# Designing a minibinder for an archaeal cytidyltransferase-like protein

A methionine, with its long, flexible, hydrophobic side chain, sits in a loop just ahead of a helix in our target, a cytidyltransferase-like domain-containing protein from Archaea. What should a 92-residue minibinder offer this neighbourhood? All structures and binding outcomes here are computer predictions, not measurements.

Target: MTIPATIEGRVGTIARFKPLHMGAQLMLETICSQAGEVIIGIGSSNKYDVRNPFTAEETEEMIRRALSGYDNYSVVHVPDFAHLGPEYQDGQAWRKNVLRLFGELDYFIVENGYVKKLLEEDYKIARPSSLIPKESQIMVSGTMVRVEMAKNGDWKSLVSKEVADYLTEPGKAGSYENLVDRFRKEFGLETLASMATEGIYARDAETEYRRTLV

Starting binder: MITEKEFLKFVEDGYPLYERLAEKGEFEFDAEFPADLYIAIAFATLKVADENKLSKKETKEFAKKVYKKAQKLYDEGGDFSEIEKIVLEVKK

A model of the two together, with the target as the first chain:
């Protein structure tokens, strides 16, 4: 039996959470149960594509329903910048915006090596895998859920009841249905994933970022 | 971490999604949670297997080798910023 690390203080994390699956939910519950304050960043908040089929607002609602037993967290939306041009692809605009949104933290929780390298000079990094005993880790990802949803398969077993209820409520997951139907209608099912990298952006991240730098 | 059985299941189940991604030669691999890391590794495995024209049976055997290397690197706290390079080193 491995002894997981524990955390305390003011803690931040970023993931897409699209949708919030059981693996991510366990991580969020773990940090909310240990830290004094948690800042949850919804990544790629300005993307709309197969890999980002929910708005940041829809995603935030799923998180708030799933974490209804906790009151020590807040949610921020973290847009992507790389689509704006080559000068944004070194991640520095993204990093600066993260620093502004999260402030000072005792820990930043991230598994992603790229994000770790961008933020490790600014924050103390901890991995979700170090906080959850190996035997308790839940083997679910957003990709698995989205693939099962696209196949009309057993996606409900990969998310919590609260998230499944949200996703099946009439009018709540409309962004996903609209996206999938449009792609299936225009490009056929087998090309759906190939369009994901060029997503439709709902907002100009640079304009939004510059408006908030003051 | 995931088990070898779970990893191999994703390699098998992820083939249709890989085919759709491969059409444009564009892969976005990110790892937000432990499962995501191995899913990204599974997609890289499928890409390398396809480039080397491996059968499905050969791909499964290749994936077992990839899993062992990835698990060892993960247990050692290693760097996964270049996932495809890790997979290529297994293929040799």
């Amino acid at each position: 039996m491995t002894i997981p690390a524990t955390i305390e203080g003011r803690v931040g994390t970023i993931a897409r959470f699209k949708p919030l699956h059981m693996g991510a939910q366990l991580m969020l519950e773990t940090i909310c149960s240990q830290a004094g304050e948690v800042i949850i960043g919804i990544g790629s908040s300005n993307k709309y594509d197969v890999r980002n089929p929910f708005t940041a607002e829809e995603t935030e609602e799923m998180i708030r329903r799933a974490l209804s037993g906790y009151d020590n967290y807040s949610v921020v939306h973290v847009p992507d910048f790389a689509h704006l041009g080559p000068e944004y692809q070194d991640g520095q605009a993204w990093r600066k915006n993260v620093l502004r949104l999260f402030g000072e933290l005792d820990y930043f929780i991230v598994e992603n090596g790229y994000v770790k390298k961008l933020l490790e000079e600014d924050y103390k990094i901890a991995r979700p895998s170090s906080l959850i005993p190996k035997e308790s880790q839940i083997m679910v990802s957003g990709t698995m859920v989205r693939v099962e949803m696209a196949k009309n398969g057993d996606w409900k077993s990969l998310v919590s009841k609260e998230v499944a209820d949200y996703l099946t409520e009439p009018g709540k997951a409309g962004s996903y249905e609209n996206l999938v139907d449009r792609f299936r209608k225009e490009f056929g099912l087998e090309t759906l994933a190939s369009m994901a990298t060029e997503g439709i952006y709902a907002r100009d991240a640079e304009t939004e970022y510059r408006r908030t730098l003051v | 971490m995931i088990t070898e059985k779970e990893f191999l299941k994703f390699v098998e189940d992820g083939y249709p999604l890989y085919e759709r991604l491969a059409e444009k030669g564009e892969f976005e691999f990110d790892a937000e949670f432990p499962a995501d890391l191995y899913i990204a590794i599974a997609f890289a495995t499928l890409k390398v297997a396809d480039e080397n024209k491996l059968s499905k049976k050969e791909t499964k055997e290749f994936a077992k080798k990839v899993y062992k290397k990835a698990q060892k690197l993960y247990d050692e706290g290693g760097d996964f910023s270049e996932i495809e390079k890790i997979v290529l080193e297994v293929k040799k």

Every mutation is in the binder. Each trial is made on, and compared with, the best design so far, called the template.

## The binder's central loop and its surroundings

Trial 1 combines Glu32→Arg and Pro34→Leu, in the loop between the first two helices, with Gln71→Glu in helix 3. The starting template has no reliable placement on the target, so we cannot say what these residues touch. If these are the only differences, does binding remain the same?

Result: No, it is predicted to decrease. The variant has no reliable placement either, and no single mutation can be blamed.

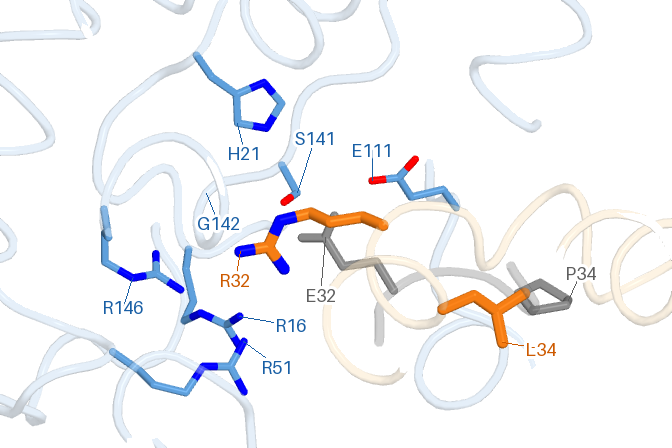
Glu32→Arg and Pro34→Leu near target Arg16, His21 and Glu111, with old side chains overlaid in gray, new ones in orange and target residues in blue. Only one of the repeated predictions is pictured each time, with dashes for its possible hydrogen bonds; some don't hold up in repeat predictions, and the text doesn't count them.

Trial 2 makes Phe33→Met, trading an aromatic ring in the same loop for a flexible chain. Is this favourable or unfavourable for binding?

Result: Unfavourable, by prediction. The binder's position stays uncertain, leaving no contacts to explain why.

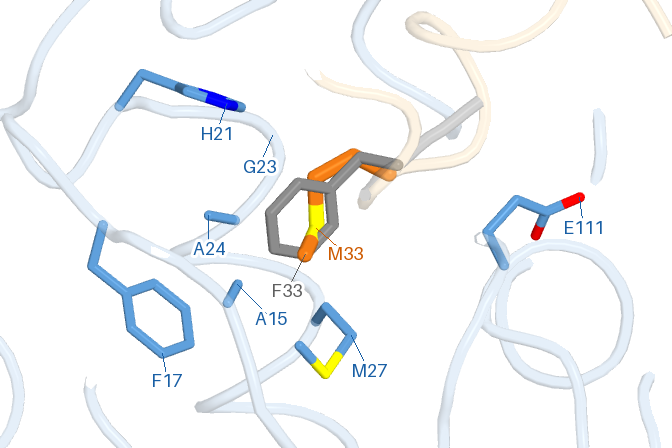
Phe33→Met with target Ala15, Phe17, His21 and Met27.

Trial 3 brings Glu23→Tyr in helix 1, with Ala31→Ser and Glu32→Trp in the loop. What happens to binding when two acids become aromatic and an alanine becomes polar?

Result: It probably deteriorates. No dependable pose emerges, and the three effects cannot be separated.

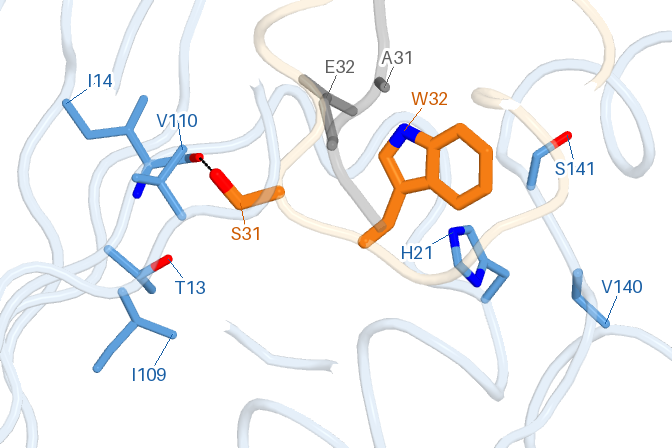
Glu32→Trp and Ala31→Ser with target Ile14, His21, Val110 and Val140.

Trial 4 moves the loop's proline through Glu28→Pro and Pro34→Leu, and adds Ala35→Asp at the start of helix 2. Is this variant going to bind worse?

Result: Yes, worse in the prediction. Moving a proline changes which shapes a loop can adopt, but without a settled pose that explanation is a guess.

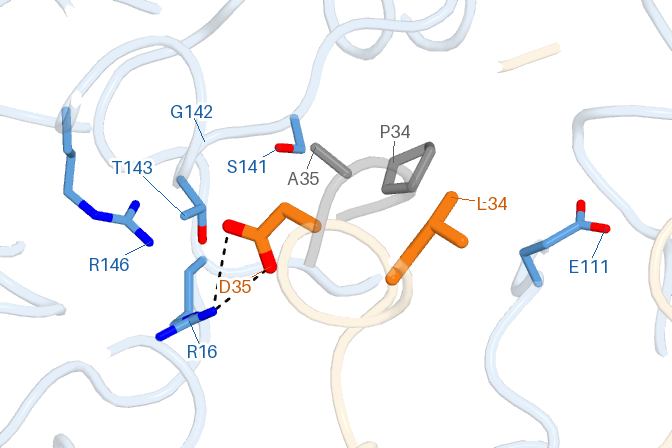
Ala35→Asp and Pro34→Leu, old binder overlaid, near target Arg16, Ser141 and Thr143.

Trial 5 takes Glu32→Arg alone, reversing one charge in the loop. Does it impair binding?

Result: Yes, predicted binding is impaired. This mutation is costly by itself, though the unresolved pose offers no structural reason.

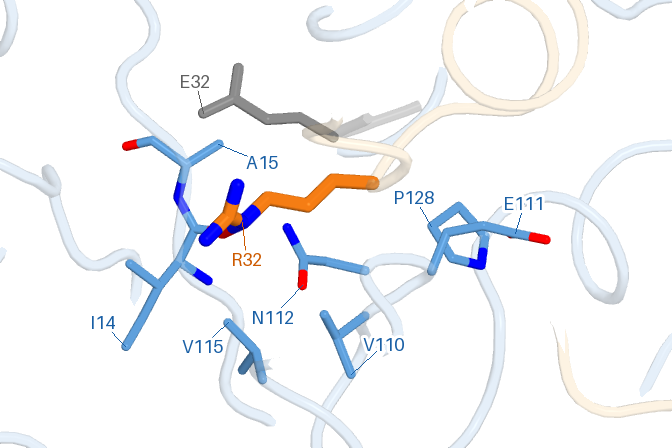
Glu32→Arg with target Ala15, Glu111 and Asn112.

Trial 6 combines Glu28→Phe, Glu32→Gln and Pro34→Met, removing two negative charges and the proline from the loop. With only these differences, does binding stay the same?

Result: No, it is expected to fall. The placement remains in doubt, and the starting design is still our template.

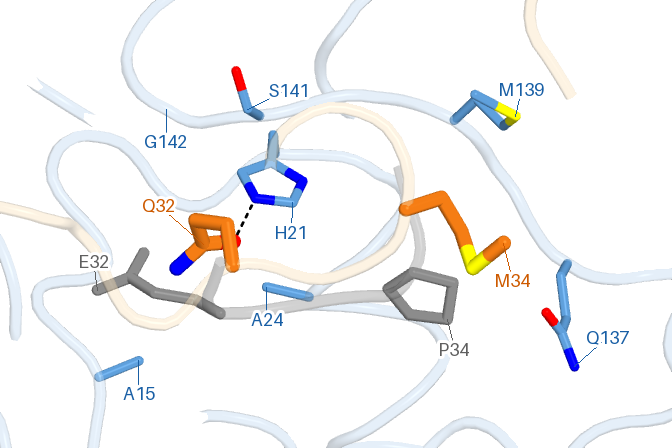
Glu32→Gln and Pro34→Met with target Ala15, Gln137 and Met139.

## The binder's helices

Trial 7 makes Ile86→Val, trimming one carbon from a side chain in helix 4. Is that favourable or unfavourable?

Result: Favourable, by prediction, and this becomes the template. The binder now has a definite pose, yet Val86 makes no lasting contact with the target. The contacts do not explain the gain, which may be indirect.

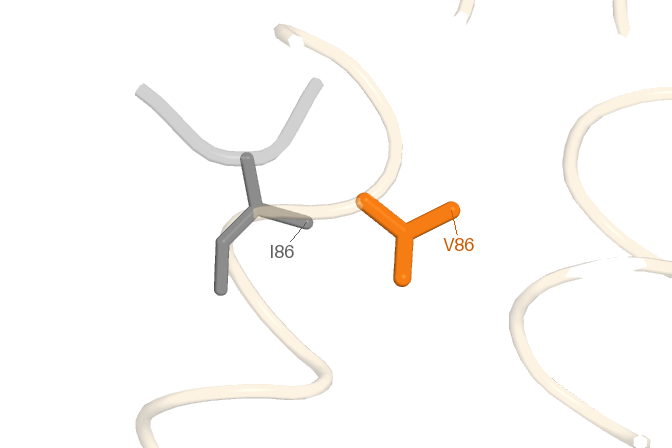
Ile86→Val, with no target residue close enough to be drawn.

Trial 8 makes Lys24→Met in helix 1, where the lysine has no regular partner on the target. What happens to binding?

Result: It probably stays level, and we keep the template. Met24 finds no partner either. The pose shifts, with binder Ile39 replacing Pro34 against target Met139 and binder Leu37 replacing Phe80 against target Glu111. These exchanges may roughly cancel.

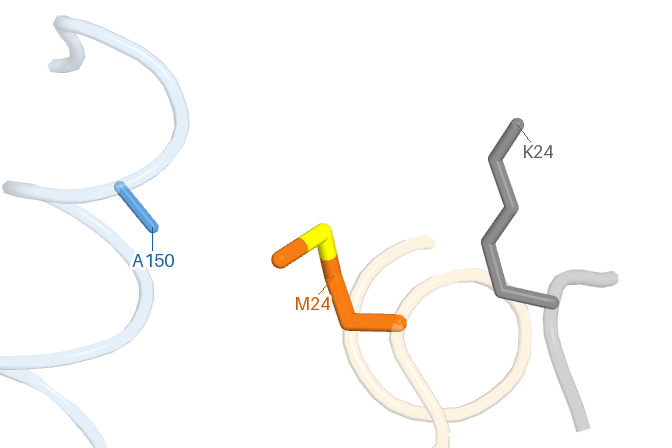
Lys24→Met, old binder overlaid, beside target Ala150.

Trial 9 combines Leu17→Arg in helix 1, Ala31→Ile in the loop and Tyr38→Pro in helix 2. Of the old residues, only Ala31 holds the target steadily, by a hydrogen bond between its backbone and that of target Asn112. Is this variant going to bind worse?

Result: No, it is predicted to bind far better, and all three mutations enter the template. In a different pose, Arg17 lies against target Met144 and forms a salt bridge with target Glu148. Pro38 rests on target Met139, and Ile31 keeps the backbone bond. Charge pairing and hydrophobic packing both plausibly help, but we cannot credit any one mutation.

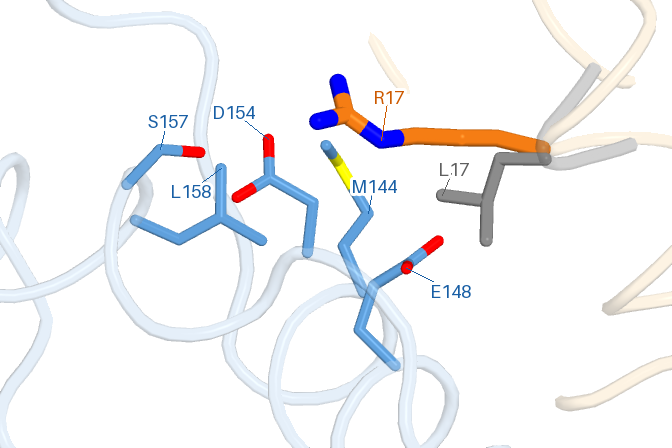
Leu17→Arg, old binder overlaid, with target Met144, Glu148 and Asp154.

Trial 10 makes Gln71→Phe in helix 3, where the glutamine just grazes target Lys134. Does this impair binding?

Result: Yes, the predicted loss is large. Phe71 has no steady partner, and the pose shifts. Binder Tyr74 gains a hydrogen bond to target Glu111, but binder Ile2 leaves target Gln137, and binder Phe10 and Arg17 leave target Met144. The cost seems to come from this lost packing elsewhere.

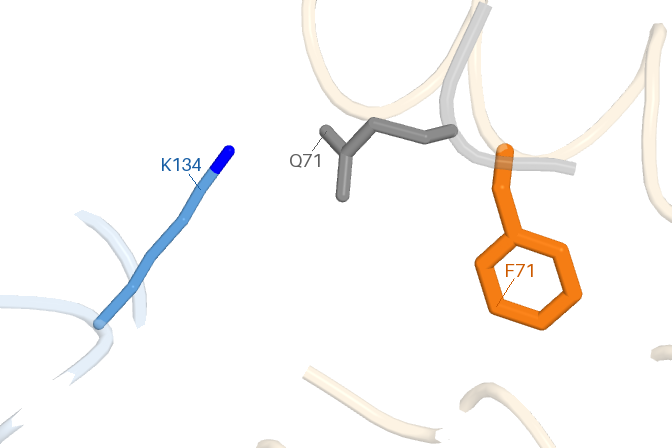
Gln71→Phe beside target Lys134.

## The binder's loops against the target

Trial 11 makes Phe29→Asp in the central loop, where the ring lies against target Ser141 and Thr143. If this is the only difference, does binding remain the same?

Result: No, computed binding decreases. The binder takes another pose, with the backbone of Asp29 hydrogen-bonded to target Asn112. A small, charged side chain probably cannot replace the ring's broad packing surface.

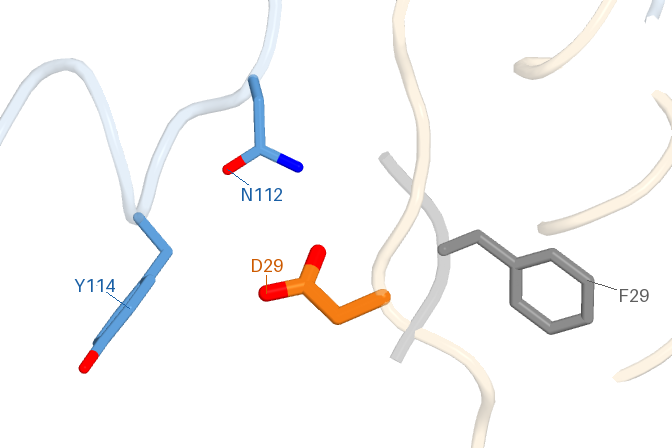
Phe29→Asp, old binder overlaid, with target Asn112 and Tyr114.

Trial 12 tests Pro34→Leu alone. The proline nestles against target Pro128, Ser129 and Gln137. Favourable or unfavourable?

Result: Strongly unfavourable in the prediction, and the binder no longer has a reliable placement. Proline's compact ring may both fit this spot and hold the loop in shape. That agrees with the earlier leucine and methionine variants, although they carried other mutations.

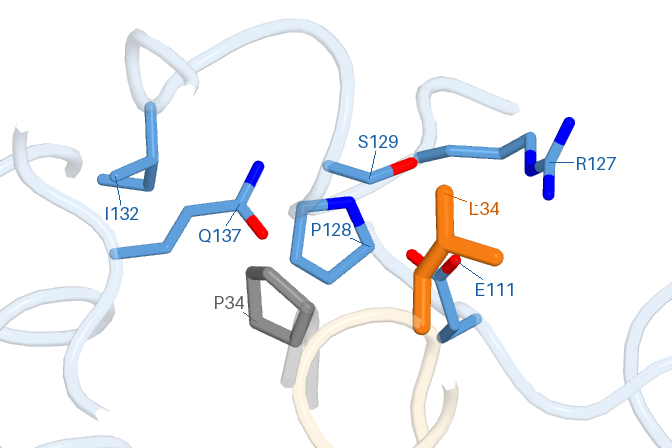
Pro34→Leu, with the two designs overlaid, near target Pro128, Ser129 and Gln137.

Trial 13 makes Thr3→Ser near the binder's N-terminus, where the threonine brushes target Lys134 and Glu135. What happens to binding?

Result: It probably deteriorates. Ser3 brushes only the lysine. Threonine's methyl group may supply some packing, though such faint contacts make a thin explanation.

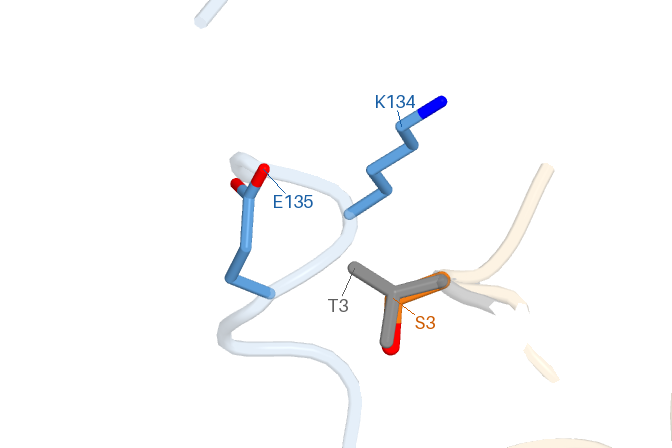
Thr3→Ser with target Lys134 and Glu135.

## Helix 1 and the stretch that follows

Trial 14 returns to Lys24→Met, now on the template carrying Arg17, Ile31 and Pro38. The lysine still has no regular contact with the target. Is this variant going to bind worse?

Result: No, it is predicted to bind better, and Met24 joins the template. It packs against target Val147, Lys151 and Leu192, while binder Thr3 settles onto target Glu135. Methionine suits valine, leucine and the hydrocarbon stem of a lysine. The same mutation looked neutral in trial 8, presumably because that pose kept this patch out of reach.

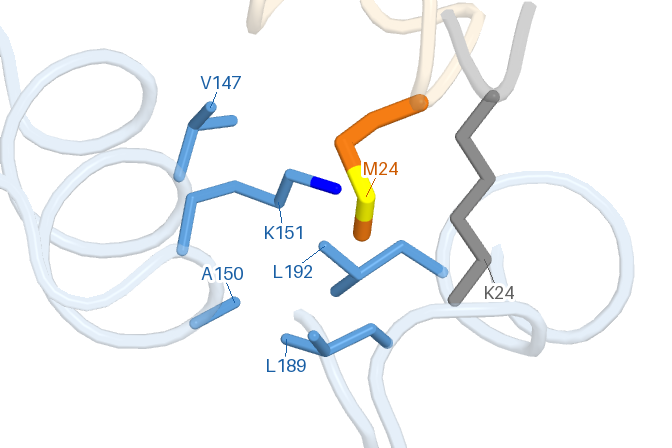
Lys24→Met with target Val147, Lys151 and Leu192.

Trial 15 makes Glu32→Trp alone. The glutamate lies against target Ala15 and holds target Arg16 by a salt bridge and a hydrogen bond to its backbone. Does the mutation impair binding?

Result: Yes, severely, according to the prediction. Trp32 packs on target Ala15, Asn112 and Val115, but the bonds to the arginine are gone. The pose shifts, separating binder Thr3 from target Glu135 and binder Met24 from target Leu192. A need for negative charge here would also fit the earlier arginine and glutamine variants.

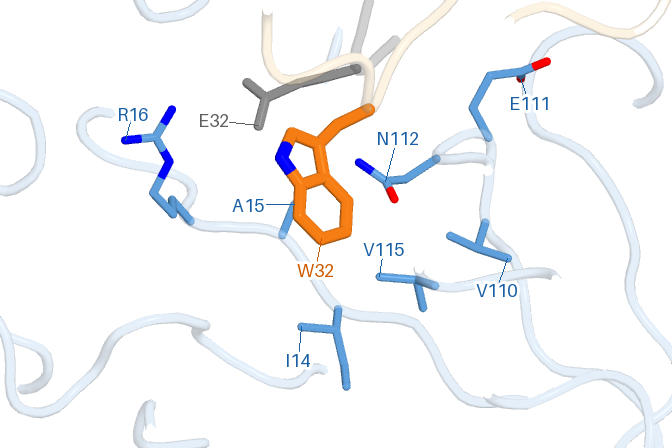
Glu32→Trp with target Ala15, Arg16, Asn112 and Val115.

Trial 16 makes Asp36→Lys early in helix 2, where the aspartate only skims target Val140 and Ser141. With this one difference, does binding stay the same?

Result: No, it is predicted to drop sharply, and the pose becomes unreliable. Such light contacts do not account for the loss. Lysine may be too long, or its positive charge may suit the start of a helix less well than an acid does.

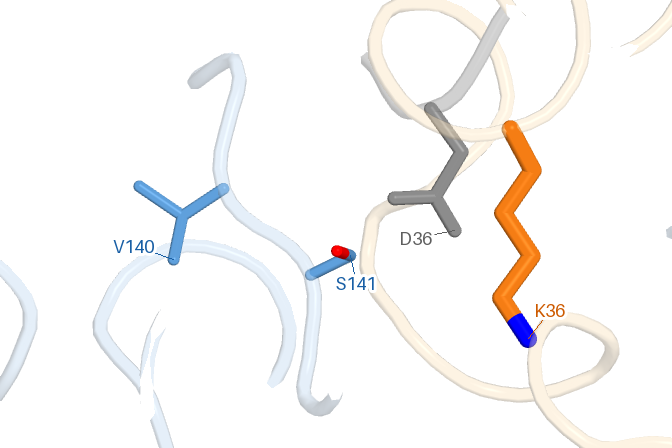
Asp36→Lys with target Val140 and Ser141.

Trial 17 makes Arg20→Ser in helix 1. The arginine packs against target Glu148 and Lys151 and forms a salt bridge with that glutamate. Is the mutation favourable or unfavourable?

Result: Favourable, by prediction, and it is kept. Ser20 hydrogen-bonds to target Glu148 and still touches target Lys151. Binder Arg17 gains a salt bridge with target Asp154 and packing on target Leu158, while binder Tyr74 gains a hydrogen bond to target Arg127. The smaller, neutral residue may give Arg17 room and ease repulsion from the target's lysine.

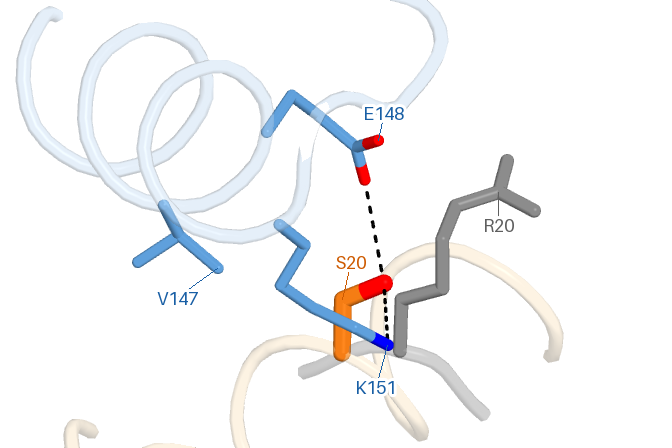
Arg20→Ser with target Val147, Glu148 and Lys151.

## What the target asks of a binder

The best design overall carries Leu17→Arg, Arg20→Ser, Lys24→Met, Ala31→Ile, Tyr38→Pro and Ile86→Val. It is predicted to bind far better than the start, with a confidently modelled interface.

Final binder: MITEKEFLKFVEDGYPRYESLAEMGEFEFDIEFPADLPIAIAFATLKVADENKLSKKETKEFAKKVYKKAQKLYDEGGDFSEIEKVVLEVKK

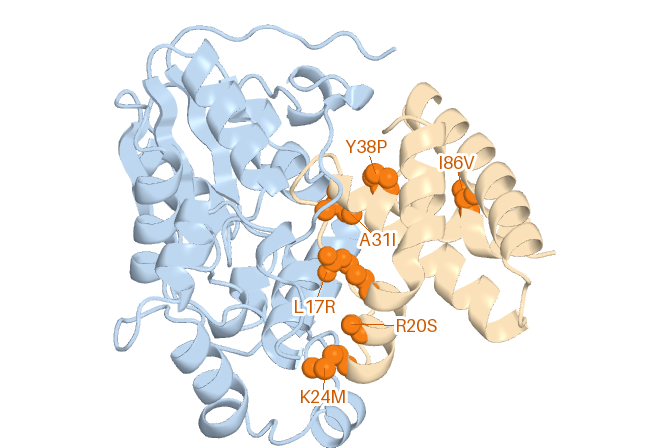
The final complex, with the target pale blue, the binder pale orange and side chains that differ from the start shown as orange spheres.

The predictions favour hydrophobic cover for the methionine we began with, target Met139, and for nearby Met144. Binder Phe10 and Ile39 touch both, with Ile2, Ala35 and Pro38 on Met139 and Phe43 on Met144, though none of these contacts is tested in isolation.

Along helix 1, they favour a long positive side chain at 17 for target Glu148 and Asp154, a small polar one at 20, and a flexible hydrophobic one at 24 for target Val147 and Leu192.

In the central loop, they favour an acid at 32 for target Arg16, proline at 34, and aromatic rings at 29 and 33. The first ring lies on target Thr143, and the second among target Ala15, Phe17, His21, Ala24 and Met27.

The predictions argue against removing the charge at 32, replacing the proline at 34, or putting serine at 3, aspartate at 29, lysine at 36 or phenylalanine at 71. Even where a residue scarcely touches the target, a mutation can upset the whole modelled pose.